The target is the rRNA large subunit m3Psi methyltransferase RlmH from Acidobacteriaceae, possibly a single domain of it: MNRQAGRTPAYAILLDSRGKEYSSEEFAGQIGRLRDEGTQRLVLAVGPADGWSPEARQRADLLLSLGRMTLPHQLARVVLAEQVYRAFTILAGHPYHSGH

The starting binder is a nanobody (VHH): QVQLQESGGGLVQAGGSLRLSCAASGRITDDDTMGWFRQAPGKEREFVATVNLQTGKIVYADFVKGRFTLSRDNAKNMVYLQMNSLKPEDTAVYYCGASGFIGILYNANRYDYWGQGTQVTVSS

Predicted starting complex, target first:
Amino acid sequence: MNRQAGRTPAYAILLDSRGKEYSSEEFAGQIGRLRDEGTQRLVLAVGPADGWSPEARQRADLLLSLGRMTLPHQLARVVLAEQVYRAFTILAGHPYHSGH
Amino acid sequence: QVQLQESGGGLVQAGGSLRLSCAASGRITDDDTMGWFRQAPGKEREFVATVNLQTGKIVYADFVKGRFTLSRDNAKNMVYLQMNSLKPEDTAVYYCGASGFIGILYNANRYDYWGQGTQVTVSS
Repeated sequence: MNRQAGRTPAYAILLDSRGKEYSSEEFAGQIGRLRDEGTQRLVLAVGPADGWSPEARQRADLLLSLGRMTLPHQLARVVLAEQVYRAFTILAGHPYHSGH
Repeated sequence: QVQLQESGGGLVQAGGSLRLSCAASGRITDDDTMGWFRQAPGKEREFVATVNLQTGKIVYADFVKGRFTLSRDNAKNMVYLQMNSLKPEDTAVYYCGASGFIGILYNANRYDYWGQGTQVTVSS
């Protein structure tokens, strides 16, 4: 019996400056593991300017950091989207990610 | 190099309570997941509860039905399992496990480190 006997819960990733930093390969590994565990939805959120409430952080599945520098919200969204795309290309063996 | 040490097991009558502890040493960080599993003689290791150490999210096995409560001490990388309303079928060796995957982990195969186990025996 899978863990999703009804509606599928999402794996929630919140962008947070105190979150886990990954290389692109490590992030792809995390995404691949989620796929292997049967996760069908990812939710990625950049968050408000003042940061996440403690309650929001506790409900998340992953707190993710893109590094220690400050990015404006719209740029952070673009960077996050690109890193998710890159993770999927790594998992698929597509040459978009060519190491450097 | 993660070392896990369970404690708090013992013999108790049905309806009683025990509090299990798991002390983690070495490279356990806020990015790890820890879990409790149990194994009765002749059976496979069974999922009991897991906690995402980064977020504090906790999930319990269905058979727990509110009888067990997982808690943690963030400063000490300690995880506790308060077990109330114990039944004879709860008799098992209880194991603490840890993994570097961030998330909820039901499958014992995904845990990289294990303690030695602590015996819980519930008499009727």

Residues are numbered sequentially along each chain, not by an antibody scheme. All structures and outcomes here are model predictions, and experiments might show something different.

The site includes a helical face of the target bearing Q30, R33, L34 and E37, strand residues Y11, L62 and L63, and loop residues such as K20, A60 and D61. At the start, the binder's CDR1 reaches target K20 through D31, its CDR2 lies along target residues 60 to 63, and its CDR3 meets the helix and target Y11.

## Arginine at 99

What happens when the binder's CDR3 takes the mutation S99→R? The design ranks better. S99 has no steady contact with the target, whereas the long, positively charged arginine forms a salt bridge with target E37. Binder R110 gives up its own bridge to that glutamate, and binder I102 stops packing against target K20 and L62. The new charge pair seems to outweigh these losses, and R99 is carried forward.

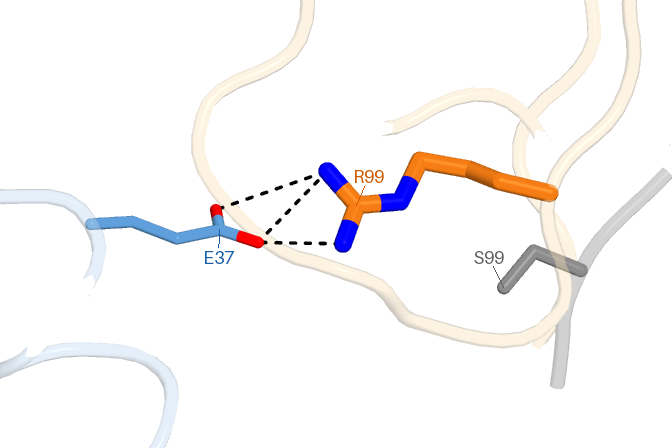
S99→R beside target E37, with the old side chain in gray, the new one in orange and the target's residues in blue. Here and below, any dashes link polar atoms that lie close in one sampled model; the text follows the consensus of the predictions, so the two can differ.

## Histidine at 99

Can R99→H do the same job? It is predicted to impair binding. Histidine, shorter and mostly uncharged, makes no lasting contact. Binder R110 pairs with target E37 again but also sits near the like charge of target R33. Meanwhile binder F101 loses its packing on target L34, and binder I102 its backbone hydrogen bond to target Y11. R99 stays.

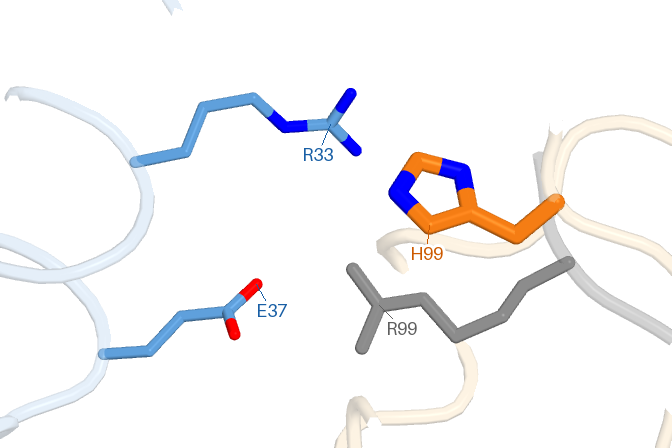
R99→H with target R33 and E37.

## Proline at 55

How does CDR2 respond to T55→P? The design ranks far worse, and the model cannot place it confidently. T55 hydrogen-bonds to the backbone of target A60 and packs against target A60 and L63. Proline has neither a hydroxyl nor a backbone NH to donate, and it constrains the loop, either of which could explain the setback. Threonine is kept.

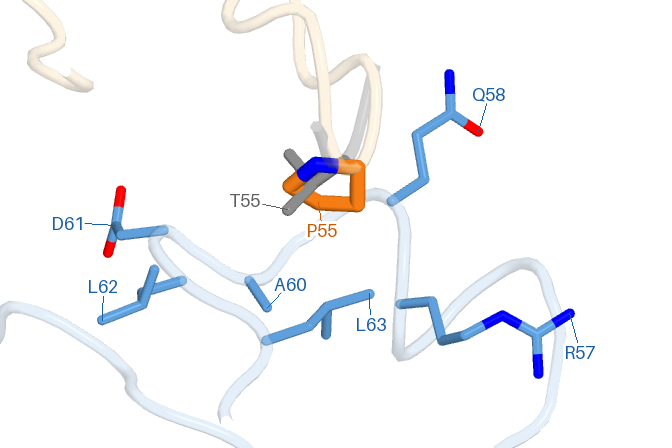
T55→P laid onto the earlier design's pose, near target A60, D61, L62 and L63.

## Leucine at 102

Does a change as small as I102→L in CDR3 matter? The design is predicted to bind more tightly. Both residues hydrogen-bond through their backbone to target Y11, so the contacts do not explain the gain. Leucine branches farther from the backbone, which may suit this spot. L102 joins R99 in the best design so far.

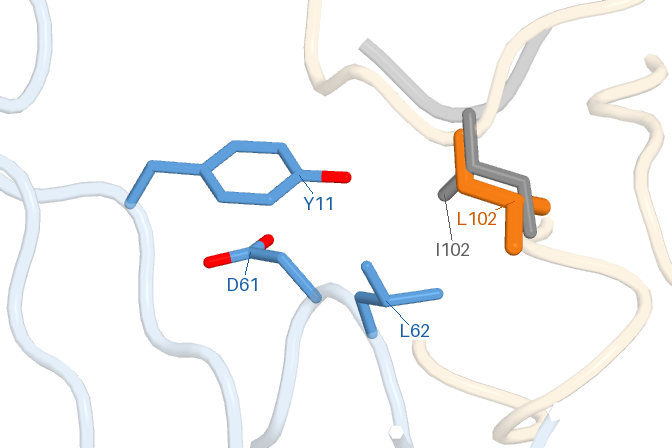
I102→L among target Y11, D61 and L62.

## Tyrosine at 110

What about R110→Y, farther along CDR3? This is expected to be a much weaker binder, and its position on the target is uncertain. In the best design so far, R110 packs against target E37 without a salt bridge. A flexible, positive side chain plausibly suits that acidic neighbor better than a neutral ring does. R110 remains.

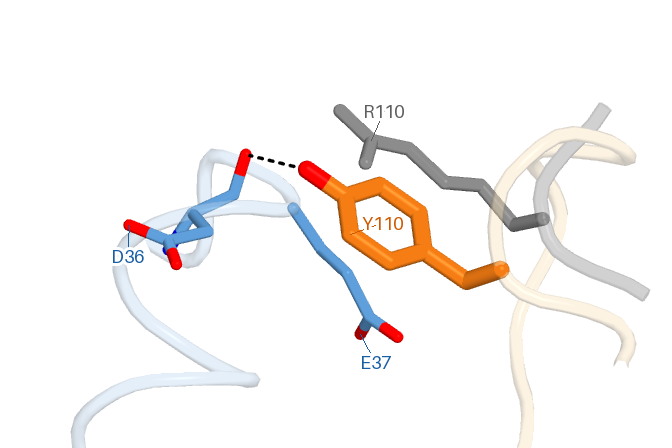
R110→Y near target D36 and E37.

## Positions 104 and 110

How does the binder fare with I104→R and R110→Y together? It ranks worse than the best design so far, and neither mutation is kept.

I104 only grazes target D61. R104 forms a salt bridge with it, hydrogen-bonds to the backbone of target P9 and A10, and packs on target P9 and Y11. Y110 rests against target E37, and binder K57 gains a hydrogen bond to the backbone of target R59. Since R110→Y alone does more harm, R104 appears to offset part of its cost.

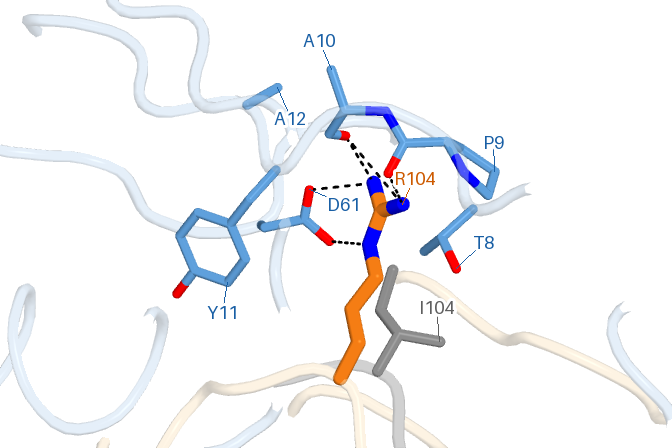
I104→R with target P9, A10, Y11 and D61.

## Positions 55 and 112

Will the binder accept T55→S in CDR2 with D112→P in CDR3? The pair is predicted to impair binding severely, and no reliable pose emerges. Serine keeps a hydroxyl but lacks the methyl group that may help T55 pack on target A60 and L63. D112 only brushes target R33, yet proline there could reshape CDR3. Either mutation might be responsible, and both are dropped.

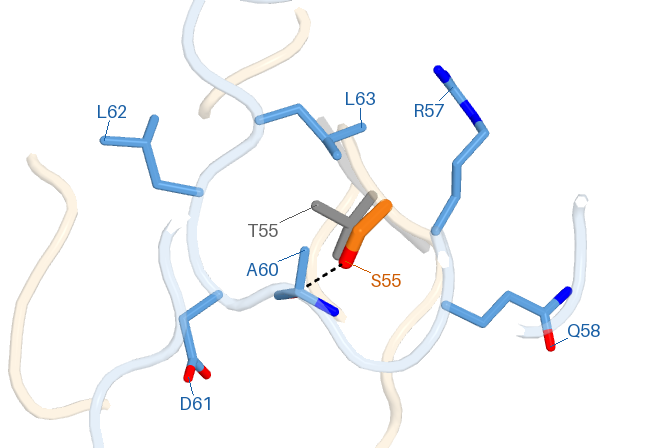
T55→S near target A60, D61, L62 and L63.

## Positions 57 and 101

What follows from combining K57→W in CDR2 with F101→N in CDR3? The design ranks far worse, with no trustworthy placement on the target. Tryptophan cannot reproduce the salt bridge from K57 to target D61. Small, polar asparagine lacks the broad ring that F101 lays against target Q30, R33 and L34. The two effects cannot be separated, and both original residues stay.

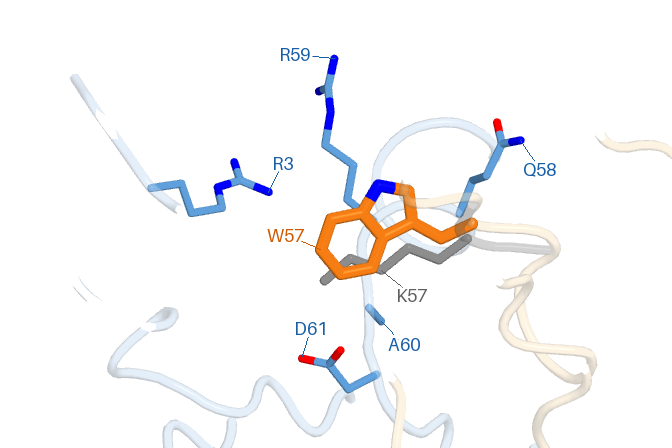
K57→W laid onto the earlier design's pose, near target Q58, R59, A60 and D61.

## Serine at 105

Where does L105→S in CDR3 lead? It is predicted to improve binding. Leucine makes only glancing contact with target E37, and serine makes no steady contact, so no new interaction accounts for the result. Perhaps a small polar residue is more comfortable than a poorly buried hydrophobic one beside a charged surface. S105 is carried forward.

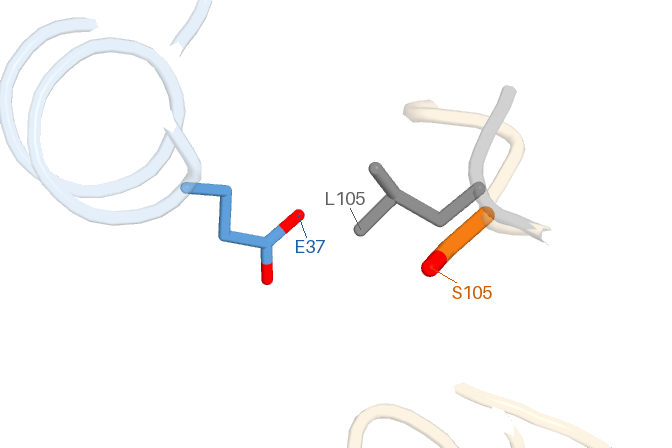
L105→S near target E37.

## Phenylalanine at 102

What does the larger side chain of L102→F bring? The design is expected to be a weaker binder. In the best design so far, L102 lightly touches target Y11, Y22, D61 and L62. Phenylalanine packs against target L62, but closer contact need not mean better fit, and the rigid ring may sit awkwardly among these neighbors. Leucine is retained.

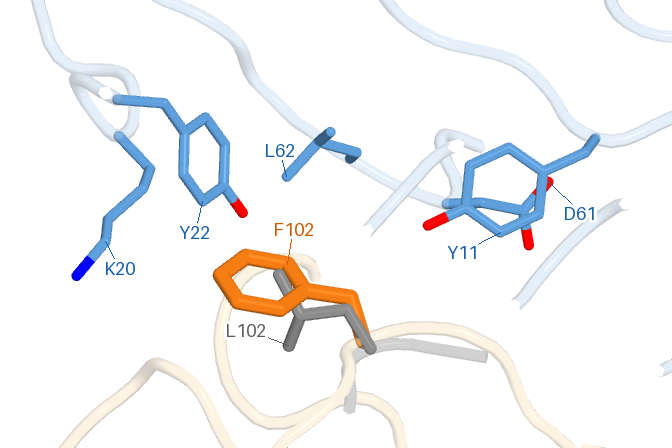
L102→F among target Y11, K20, Y22, D61 and L62.

## Isoleucine at 102

With S105 now in place, how does the reversal L102→I turn out? It ranks worse. Like phenylalanine, isoleucine packs on target L62, where leucine has only a light touch. Leucine has now outranked isoleucine in two backgrounds, which suggests that shape matters here more than added packing. L102 stays.

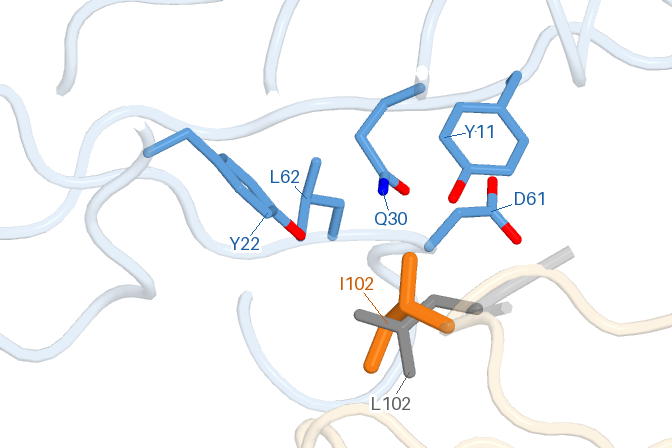
L102→I among target Y11, Y22, Q30, D61 and L62.

## Histidine at 52

Is there room in CDR2 for N52→H? The design is predicted to bind much more weakly, and the model finds no convincing pose. N52 hydrogen-bonds to the backbone of target D61. Histidine can form hydrogen bonds too, but its bulkier ring probably cannot match the geometry of the small amide so close to the target's main chain. Asparagine is kept.

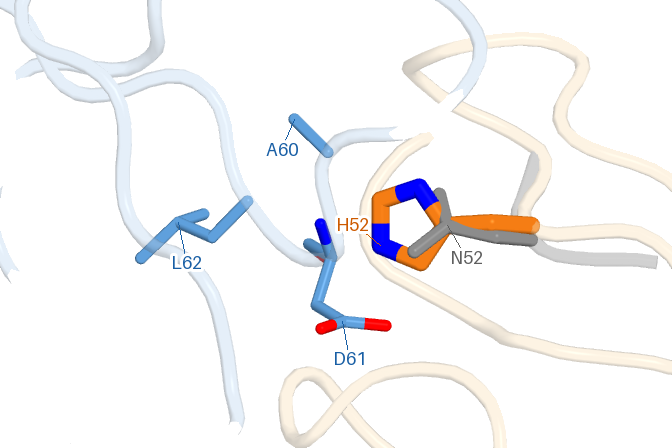
N52→H beside target A60, D61 and L62.

## Positions 32 and 104

What comes of pairing D32→F in CDR1 with I104→R in CDR3? The design ranks better, and both mutations enter the best design so far.

Position 32 has no steady target contact before or after. I104 has none either, but R104 hydrogen-bonds to the backbone of target P9 and A10, packs on target P9 and D61, and forms a salt bridge with that aspartate. Binder F101 gains packing on target E37 and binder R110 a salt bridge to it, while binder D31 stops packing on target K20. Arginine makes the visible contacts, but this comparison cannot assign it the credit.

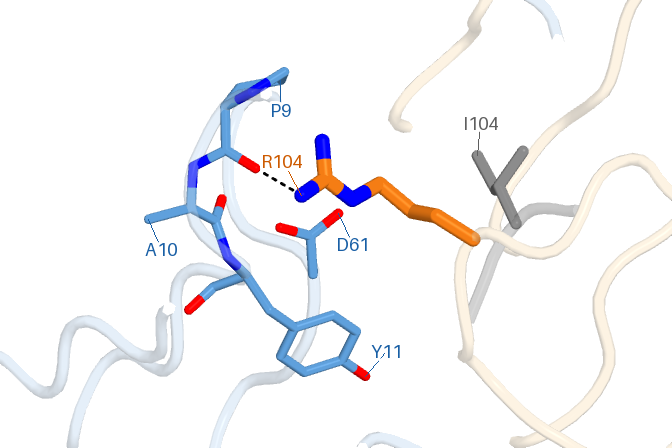
I104→R with target P9, A10, Y11 and D61.

## Leucine at 99

How does a hydrophobic residue do in R99→L? It is expected to make a far weaker binder. R99 bridges to target E37 while lying near the like charge of target R33, and leucine scarcely reaches either. Binder R110 also loses its bridge to E37, and binder R104 its packing on target D61.

Binder D31 regains packing on target K20, and the R104 backbone hydrogen-bonds to E37, but these do not compensate. The salt bridge from R99 seems well worth the nearby repulsion, so R99 stays.

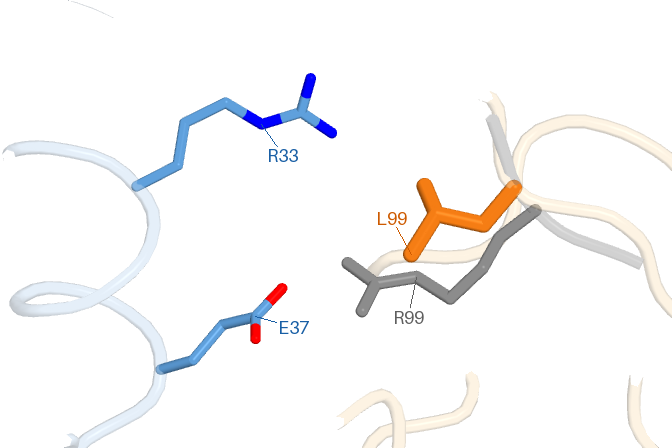
R99→L with target R33 and E37.

## Glycine at 104

What if R104→G removes that side chain altogether? The design ranks about the same. The arginine's contacts with target P9, A10 and D61 vanish, and the binder shifts. Binder D31 now packs on target K20 and binder F101 on target Y11, while F101's packing on target E37 and binder R110's bridge to it are lost.

The new arrangement may make up the difference, so even a well-connected side chain can be dispensable. With no gain from glycine, R104 remains.

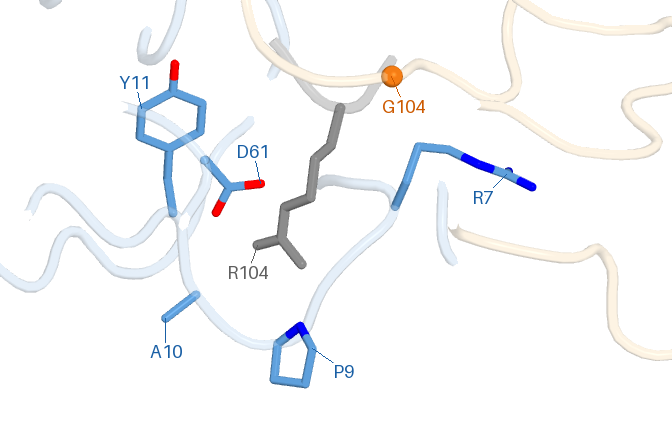
R104→G near target R7, P9, A10, Y11 and D61.

## Positions 99 and 106

How do R99→P and Y106→E act together in CDR3? They are predicted to impair binding greatly. Proline forfeits the salt bridge to target E37, and position 106 has no steady contact as either residue. Binder F101 loses target L34, binder L102 its backbone hydrogen bond to target Y11, and binder R104 its packing on target P9. This suggests a disturbed loop, though both mutations could contribute. Neither is kept.

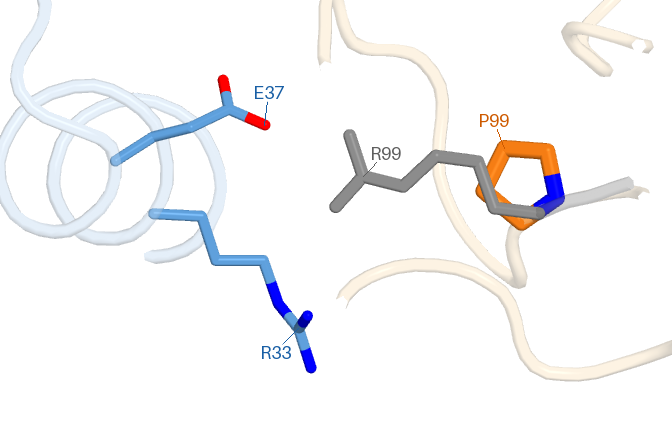
R99→P with target R33 and E37.

## Positions 56 and 99

What is the effect of G56→Y in CDR2 with the charge reversal R99→E? The design ranks worse. Glycine and tyrosine both merely skim target Q58. E99 swaps partners, forming a salt bridge with target R33 while facing the like charge of target E37.

Binder R110 loses its bridge to E37, although the backbones of binder R104 and S105 gain hydrogen bonds to it and R104 packs on target Y11. E37 may be the more useful partner for position 99, but Y56 clouds the comparison. Both mutations are discarded.

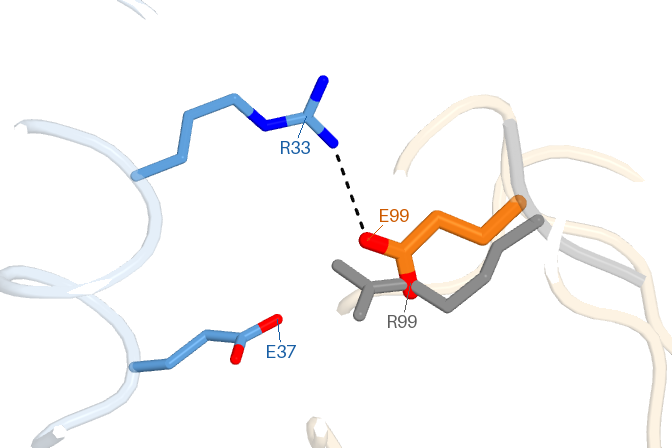
R99→E with target R33 and E37.

## Arginine at 107

Does another positive charge in CDR3, from N107→R, make a difference? Predicted binding is essentially unchanged. Neither residue touches the target steadily, and arginine presumably offers little without a partner in reach. N107 stays.

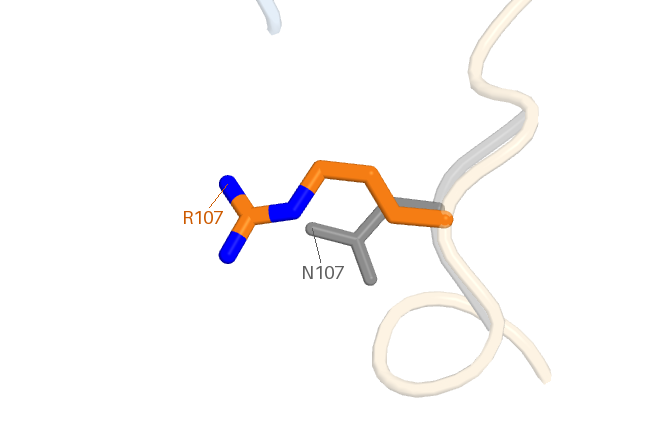
N107→R, with no target residue close enough to be drawn.

The best design overall carries D32→F, S99→R, I102→L, I104→R and L105→S. It ranks far better than the starting nanobody, and its interface is predicted with confidence.

Its sequence is: QVQLQESGGGLVQAGGSLRLSCAASGRITDDFTMGWFRQAPGKEREFVATVNLQTGKIVYADFVKGRFTLSRDNAKNMVYLQMNSLKPEDTAVYYCGARGFLGRSYNANRYDYWGQGTQVTVSS

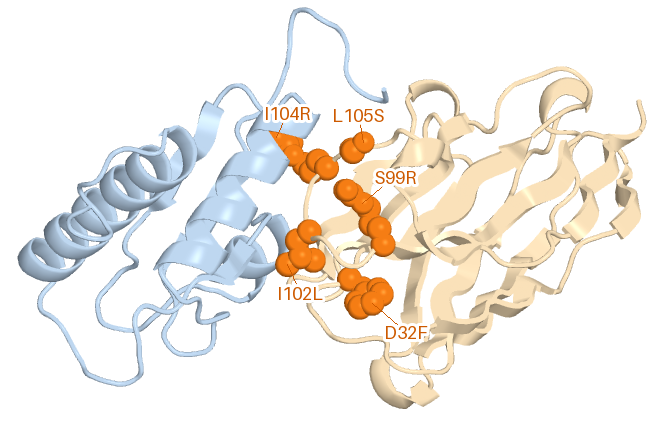
The whole final complex, with the target in pale blue, the binder in pale orange and the side chains that differ from the start as orange spheres.

So what does this target want from a binder? Along target residues 60 to 63, the predictions favor compact polar side chains in CDR2, with binder N52, Q54 and T55 hydrogen-bonding to the target's backbone and K57 pairing with its D61. In CDR1, binder D31 keeps a salt bridge to target K20. On the helix, they favor arginines at binder positions 99 and 110 beside target E37, with F101 lying across target Q30, R33 and L34. The evidence for changing neither K57 nor F101 comes only from their joint replacement.

Binder position 102 does best as leucine, its backbone bonded to target Y11, and position 105 does better as serine than as leucine. Arginine at 104 suits target P9, A10 and D61, although glycine fares about as well, and the separate value of F32 is unknown. The predictions argue against histidine at 52, proline at 55, tyrosine at 110, isoleucine or phenylalanine at 102, and giving up the positive charge at 99.